# Mutating a nanobody against a DUF1840 domain-containing protein

The target is a DUF1840 domain-containing protein from Gammaproteobacteria.

Target sequence: MLVTFKTKYYSEITLFGHIATHLLNIMGHSGTVPGAFRPEELPAALQKLMIAVDDKTNMTTDTTIDDDNDDEHDVSLRSRALPVIALLQSAIDANVNVMWE

Starting nanobody, numbered sequentially: DVQLVESGGGLVQPGGSLRLSCAASGFTSSIFESGWFRQAPGKEREFIGAISSSTGSIYYEVSEKGRFTISRDNSKNTLYLQMNSLRPEDTAVYYCAAEVLVNPGLIGIYWGQGTLVTVSS

This is the structural model for those sequences.
Amino acid sequence: MLVTFKTKYYSEITLFGHIATHLLNIMGHSGTVPGAFRPEELPAALQKLMIAVDDKTNMTTDTTIDDDNDDEHDVSLRSRALPVIALLQSAIDANVNVMWE
Amino acid sequence: DVQLVESGGGLVQPGGSLRLSCAASGFTSSIFESGWFRQAPGKEREFIGAISSSTGSIYYEVSEKGRFTISRDNSKNTLYLQMNSLRPEDTAVYYCAAEVLVNPGLIGIYWGQGTLVTVSS
Repeated sequence: MLVTFKTKYYSEITLFGHIATHLLNIMGHSGTVPGAFRPEELPAALQKLMIAVDDKTNMTTDTTIDDDNDDEHDVSLRSRALPVIALLQSAIDANVNVMWE
Repeated sequence: DVQLVESGGGLVQPGGSLRLSCAASGFTSSIFESGWFRQAPGKEREFIGAISSSTGSIYYEVSEKGRFTISRDNSKNTLYLQMNSLRPEDTAVYYCAAEVLVNPGLIGIYWGQGTLVTVSS
């Protein structure tokens, strides 16, 4: 399925459902759809996501056998998380919920 | 931009098989995942499954019960959907979709135009 993250003052972000669930699990949520974070929950979710993005060894492997995959995979995870981080930060700044469906 | 073109749809009898293709062009290195959806007349678009561009890992929606297989030919930037044991209920327009980095900080979904599959005796 597709999952869309929404908040009041930021553009929606739509991801494949299994990717959205993965990001929600990183943020400390079970990944059930639909769902929401209340404003007081957002700082912890954001911190967990930011730690996971930084803790991943970005560009850690230059090559492996058949391997544009490892570098692309690491960049791909970071690149997918960055828009969600921006959405969470916008919601924190505005003290509003984040929801997904 | 990424462009997706589906092909291989057509009329097939119940119990038959079809292989759909989705050729990707443009900035294909910005694709994170690509996959298949379908839309039957009067119904919402339904997810079938997707394959990761980087790992080749495949995710299937449970409702397909193992009749459909997703694969990819990286040398041709082509995604496939092998459909076996087709039923009249599989009649739909089948869409290829890609999850793409549109610019730093923005992810979007790009869609093909669709290919019609009709399963009828």

All structures and binding outcomes here are computed predictions, untested by experiment.

## 1. G35D

The binder's G35, in CDR1, grazes the target's F16. What does aspartate do here?

Result: Predicted binding is weaker, so the starting design remains the parent sequence. The mutant has no reliable pose, but a charge probably sits poorly beside the nonpolar ring.

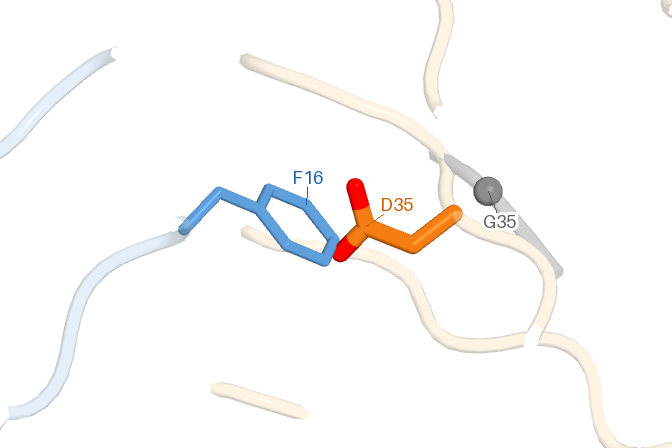
G35D overlaid on the parent's pose near target F16, with the old side chain gray, the new one orange and target residues blue. The close-ups each come from a single predicted structure, whose polar contacts are dashed; the description keeps to bonds found in a majority of the models.

## 2. E99W

In CDR3, E99 rests against target L15 and F16, hydrogen-bonds to the F16 backbone and forms a salt bridge with R80. How does tryptophan compare?

Result: The modelled interface deteriorates. The pose is uncertain, but tryptophan cannot form the salt bridge and may be too bulky.

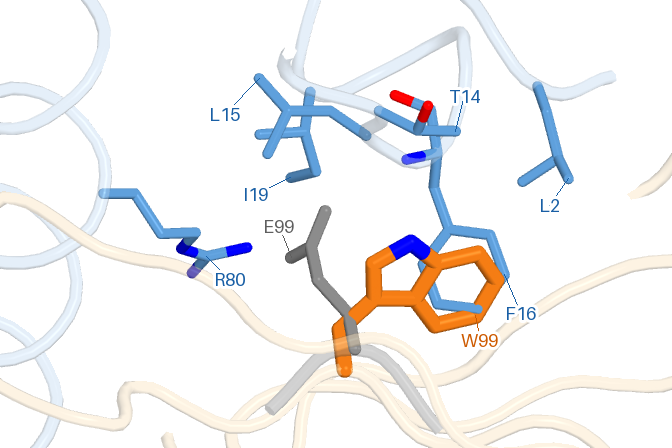
E99W overlaid on the parent's pose, with target residues including L15, F16 and R80.

## 3. I107M

CDR3's I107 nestles against target L15, R80 and P83. What happens with methionine?

Result: Predicted binding is about the same, and isoleucine stays. Another hydrophobic side chain may serve equally well, though its contacts cannot be reliably assigned.

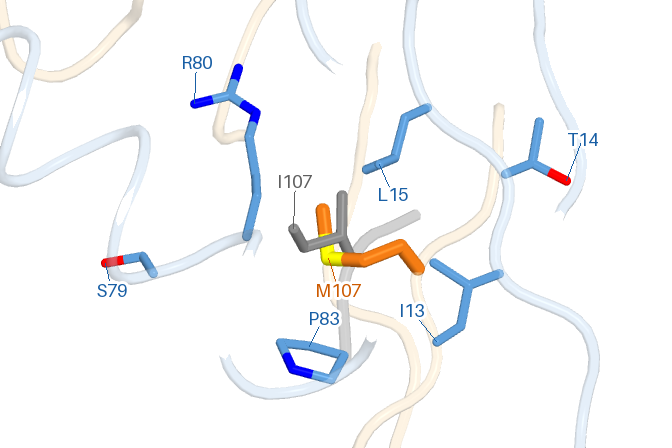
I107M among target residues including L15, R80 and P83.

## 4. G35A

What if the binder's G35, at the edge of target F16, becomes alanine?

Result: There is little change in predicted binding. No dependable pose emerges, but a methyl group seems easier to accommodate than aspartate.

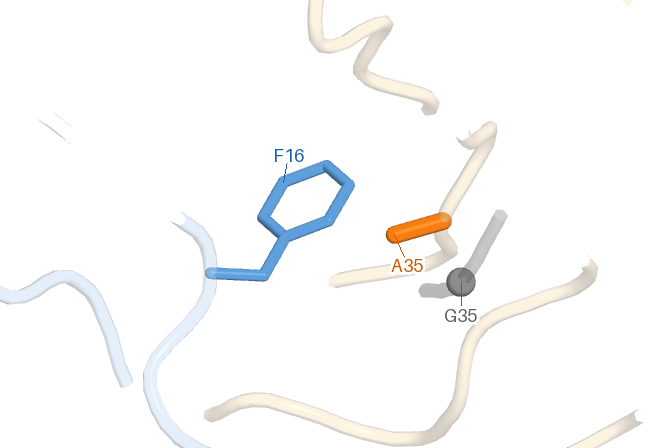
G35A beside target F16.

## 5. S34E

S34 in CDR1 also brushes target F16. How does glutamate fare?

Result: The modelled interface holds level. E34 still only skims F16, while the binder's E33 and F47 lose their packing against target H18 and F16, respectively, at no apparent cost.

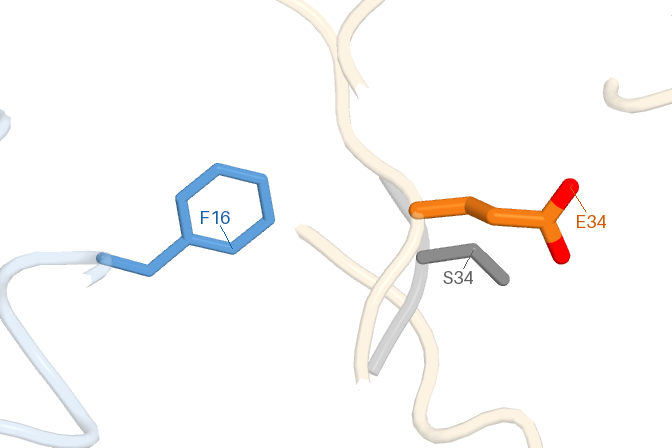
S34E beside target F16.

## 6. S53Y

S53 in CDR2 has no consistent contact with the target. What does tyrosine change?

Result: Predicted binding hardly moves. Y53 finds no partner either. The binder's E99 gains packing against target R80 but loses its hydrogen bond to F16, and binder E33 slips off target I19.

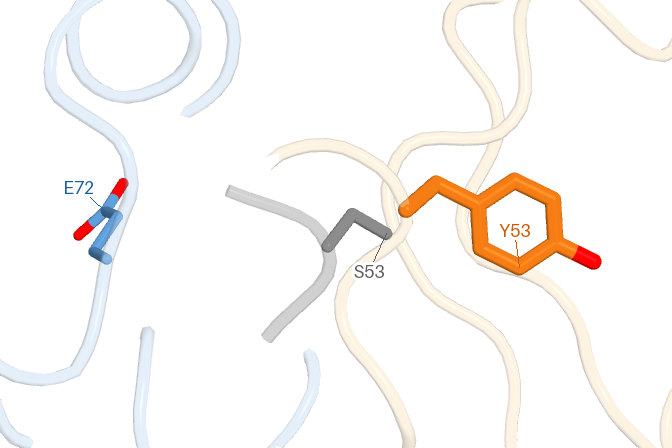
S53Y with target E72.

## 7. I109D

CDR3's I109 lies against target L2 and T14. What is the effect of aspartate?

Result: The mutant's predicted binding is weaker. Its placement is unresolved, but putting a charge against leucine plausibly spoils a hydrophobic contact.

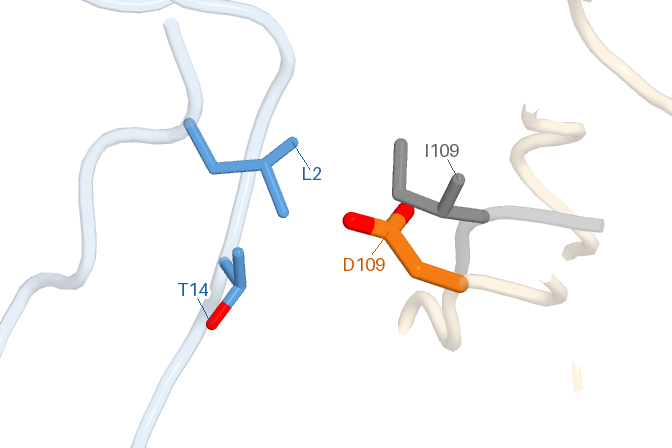
I109D with target L2 and T14.

## 8. E33W

E33 in CDR1 contacts target F16, H18 and I19, with a hydrogen bond to H18 and a salt bridge to R80. What if it becomes tryptophan?

Result: The modelled interface deteriorates, with no trustworthy pose. A large, neutral ring probably cannot replace glutamate's polar interactions.

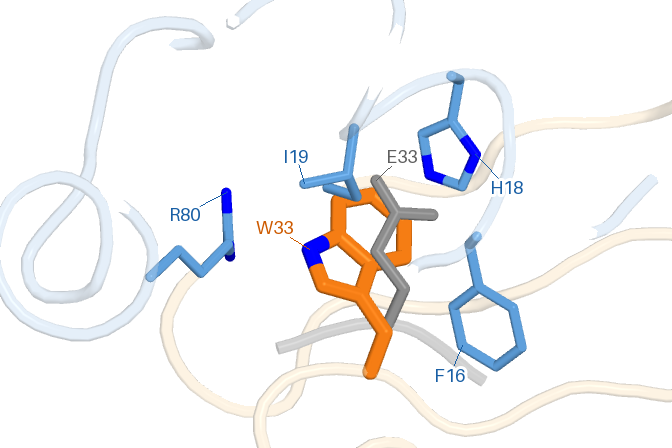
E33W with target F16, H18, I19 and R80.

## 9. N103T

N103 in CDR3 makes no lasting target contact. Does threonine make a difference?

Result: Predicted binding is essentially unchanged, and T103 is likewise unengaged. The salt bridge between binder E33 and target R80 disappears, suggesting that it is not essential.

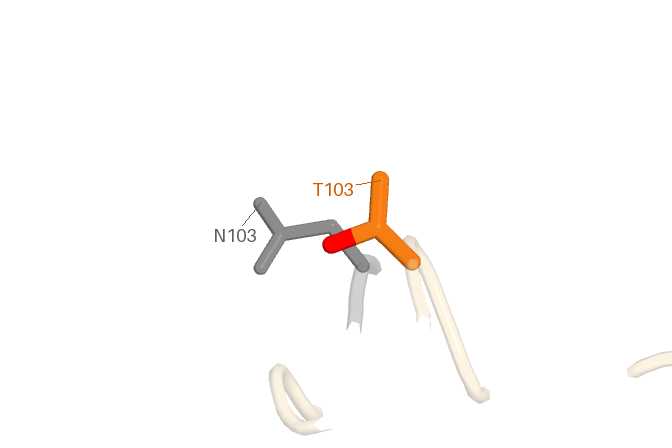
N103T, with no target residue close enough to draw.

## 10. S54H

CDR2's S54 sits against target H73. How does histidine behave here?

Result: The modelled interface is no better or worse. H54 meets target S76 instead, perhaps an even trade, and binder E33 loses its packing against target H18.

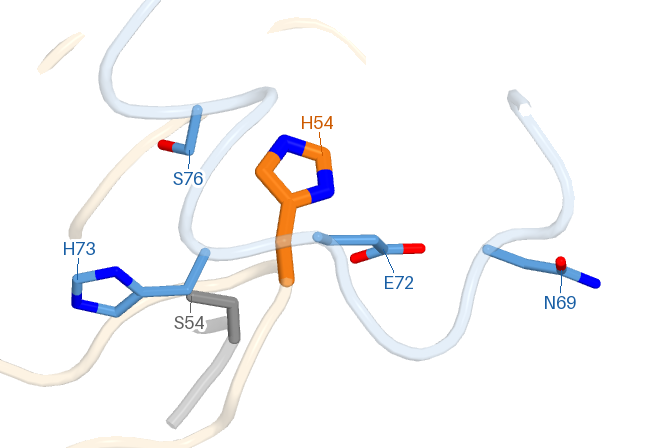
S54H with target N69, E72, H73 and S76.

## 11. L106N

L106 in CDR3 makes only glancing contact with target P83. What follows from a switch to asparagine?

Result: Predicted binding is stronger, and this mutant becomes the parent sequence. N106 lightly touches target S11, E12, I13 and P83, while binder E33 stops packing against target H18. A polar amide may suit the S11 and E12 loop better than leucine, though such faint contacts leave the reason uncertain.

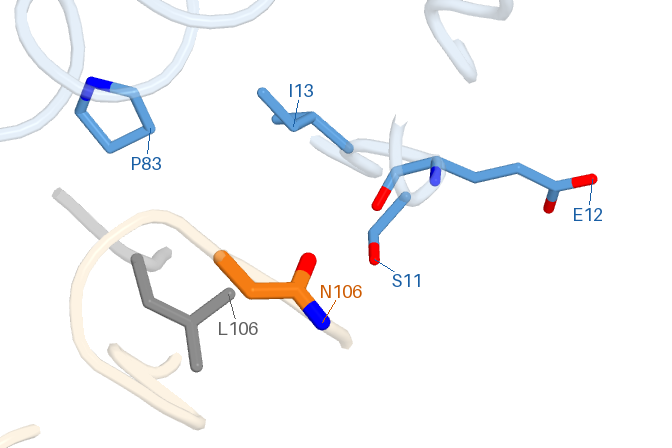
L106N with target S11, E12, I13 and P83.

## 12. S57H

CDR2's S57 has no regular partner on the target. What happens when histidine replaces it?

Result: The modelled interface deteriorates. H57 has no partner either. Binder E33 loses contact with target I19, but that also happens harmlessly with S53Y, so the contacts do not explain this outcome.

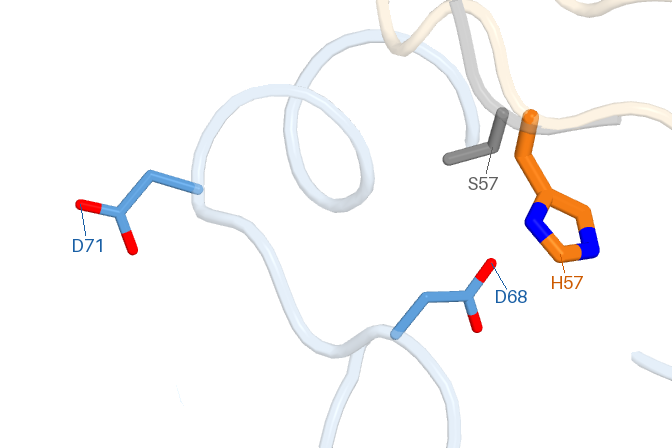
S57H with target D68 and D71.

## 13. G105T

G105 in CDR3 hydrogen-bonds through its backbone to target Y10. How does threonine affect things?

Result: Predicted binding stays about level, and glycine remains. T105 keeps the bond, as one might expect of an interaction made by the backbone.

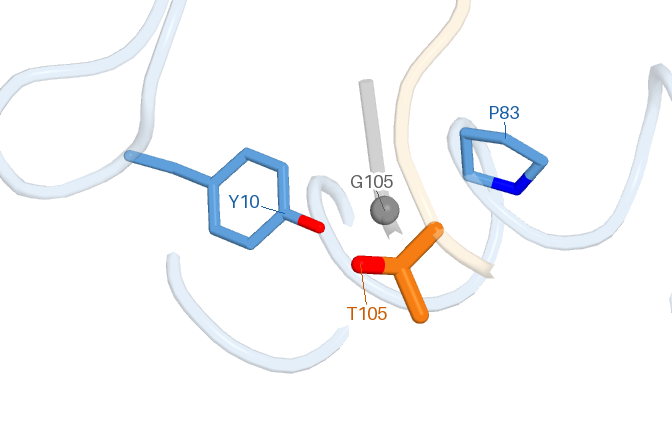
G105T with target Y10 and P83.

## 14. E33N

In the current parent sequence, E33 lies against target F16 and I19 and hydrogen-bonds to H18. What about asparagine?

Result: Weaker predicted binding follows, without a clear pose. Since tryptophan also does poorly, this position probably favors glutamate's combination of reach and charge.

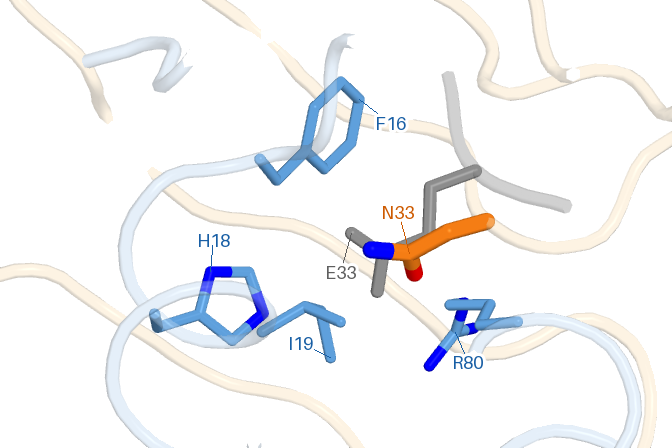
E33N with target F16, H18, I19 and R80.

## 15. I109V

The binder's I109 still contacts target L2 and T14. How does valine, one carbon smaller, compare?

Result: The modelled interface improves, and I109V joins L106N in the parent sequence. V109 sits against target L2 and F16. Unlike aspartate, it keeps the position hydrophobic, and it may fit more comfortably than isoleucine.

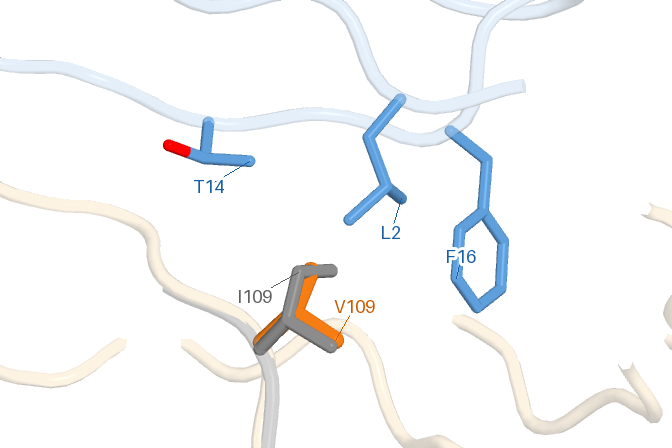
I109V with target L2, T14 and F16.

## 16. A50G

A50 in CDR2 now presses against target F16. What does removing its methyl group do?

Result: Predicted binding is much weaker. G50 loses the contact, binder F37 and A97 come away from target F16, and binder F47 leaves target H18. The binder's Y59 picks up F16 without making up the difference. The methyl group probably helps seat that ring among its neighbors.

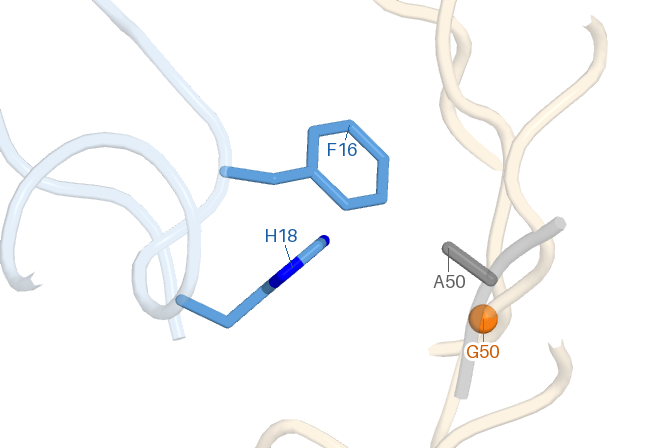
A50G with target F16 and H18.

## 17. G108S

CDR3's G108 just reaches target T14. What does serine do in its place?

Result: The modelled interface improves, so the parent sequence takes on G108S. S108 still only grazes T14, and contacts alone do not explain the gain. Serine may restrain a backbone that glycine leaves flexible.

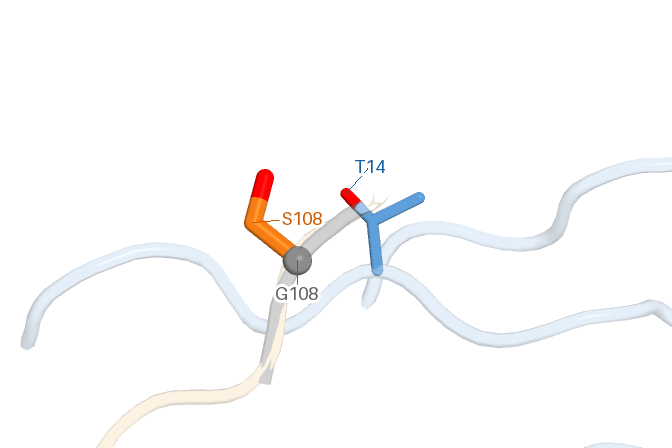
G108S beside target T14.

## 18. T55A

CDR2's T55 touches target H73 in the starting design but has no stable contact in the parent sequence. How does alanine fare?

Result: Predicted binding is much the same, and the mutation is not kept. A55 brushes target D74, apparently too lightly to matter.

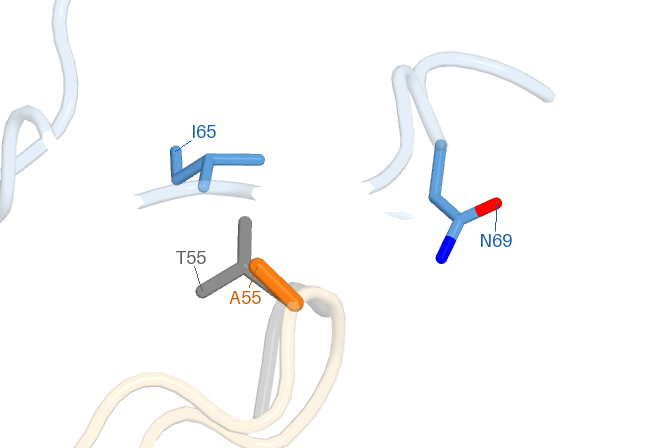
T55A with target I65 and N69, the parent overlaid on the mutant's pose.

## The final design

The best design carries L106N, I109V and G108S, all in CDR3. Its predicted binding is much stronger than the starting design's, and its interface is modelled with moderate confidence.

Final sequence: DVQLVESGGGLVQPGGSLRLSCAASGFTSSIFESGWFRQAPGKEREFIGAISSSTGSIYYEVSEKGRFTISRDNSKNTLYLQMNSLRPEDTAVYYCAAEVLVNPGNISVYWGQGTLVTVSS

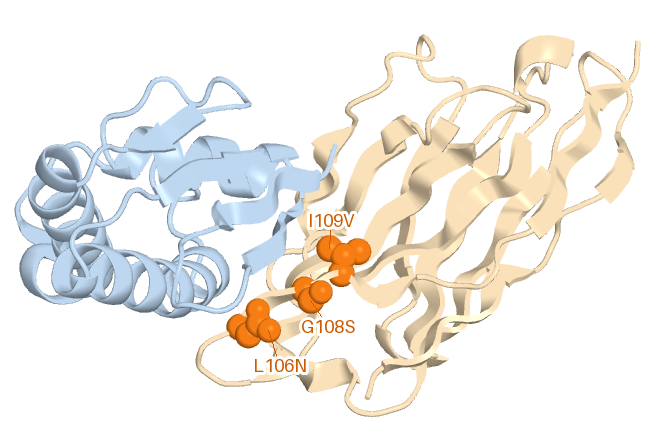
The final complex, with the target pale blue, the binder pale orange and side chains that differ from the start as orange spheres.

## What this target wants from a binder

The predictions favor close hydrophobic packing around the target's F16 and L2. Binder F37, A50 and A97 surround F16, while F37, V109 and W111 cover L2. In the final model, V109 contacts target T14 again rather than F16. Alanine is strongly preferred to glycine at binder position 50, and valine is the best residue tried at 109. F37, A97 and W111 are never mutated, so their importance rests on contacts alone.

The models also favor glutamate at binder positions 33 and 99. Both pair with target R80 in the final design, and they hydrogen-bond to target H18 and the F16 backbone, respectively.

Along CDR3, position 107 suits a hydrophobic side chain against target L15, R80 and P83. The backbones of binder G105 and I107 bond to target Y10 and T14. Asparagine at 106 and serine at 108 strengthen predicted binding despite touching the target only lightly.

The predictions argue against aspartate at binder positions 35 and 109, tryptophan at 33 or 99, asparagine at 33, histidine at 57 and, above all, glycine at 50.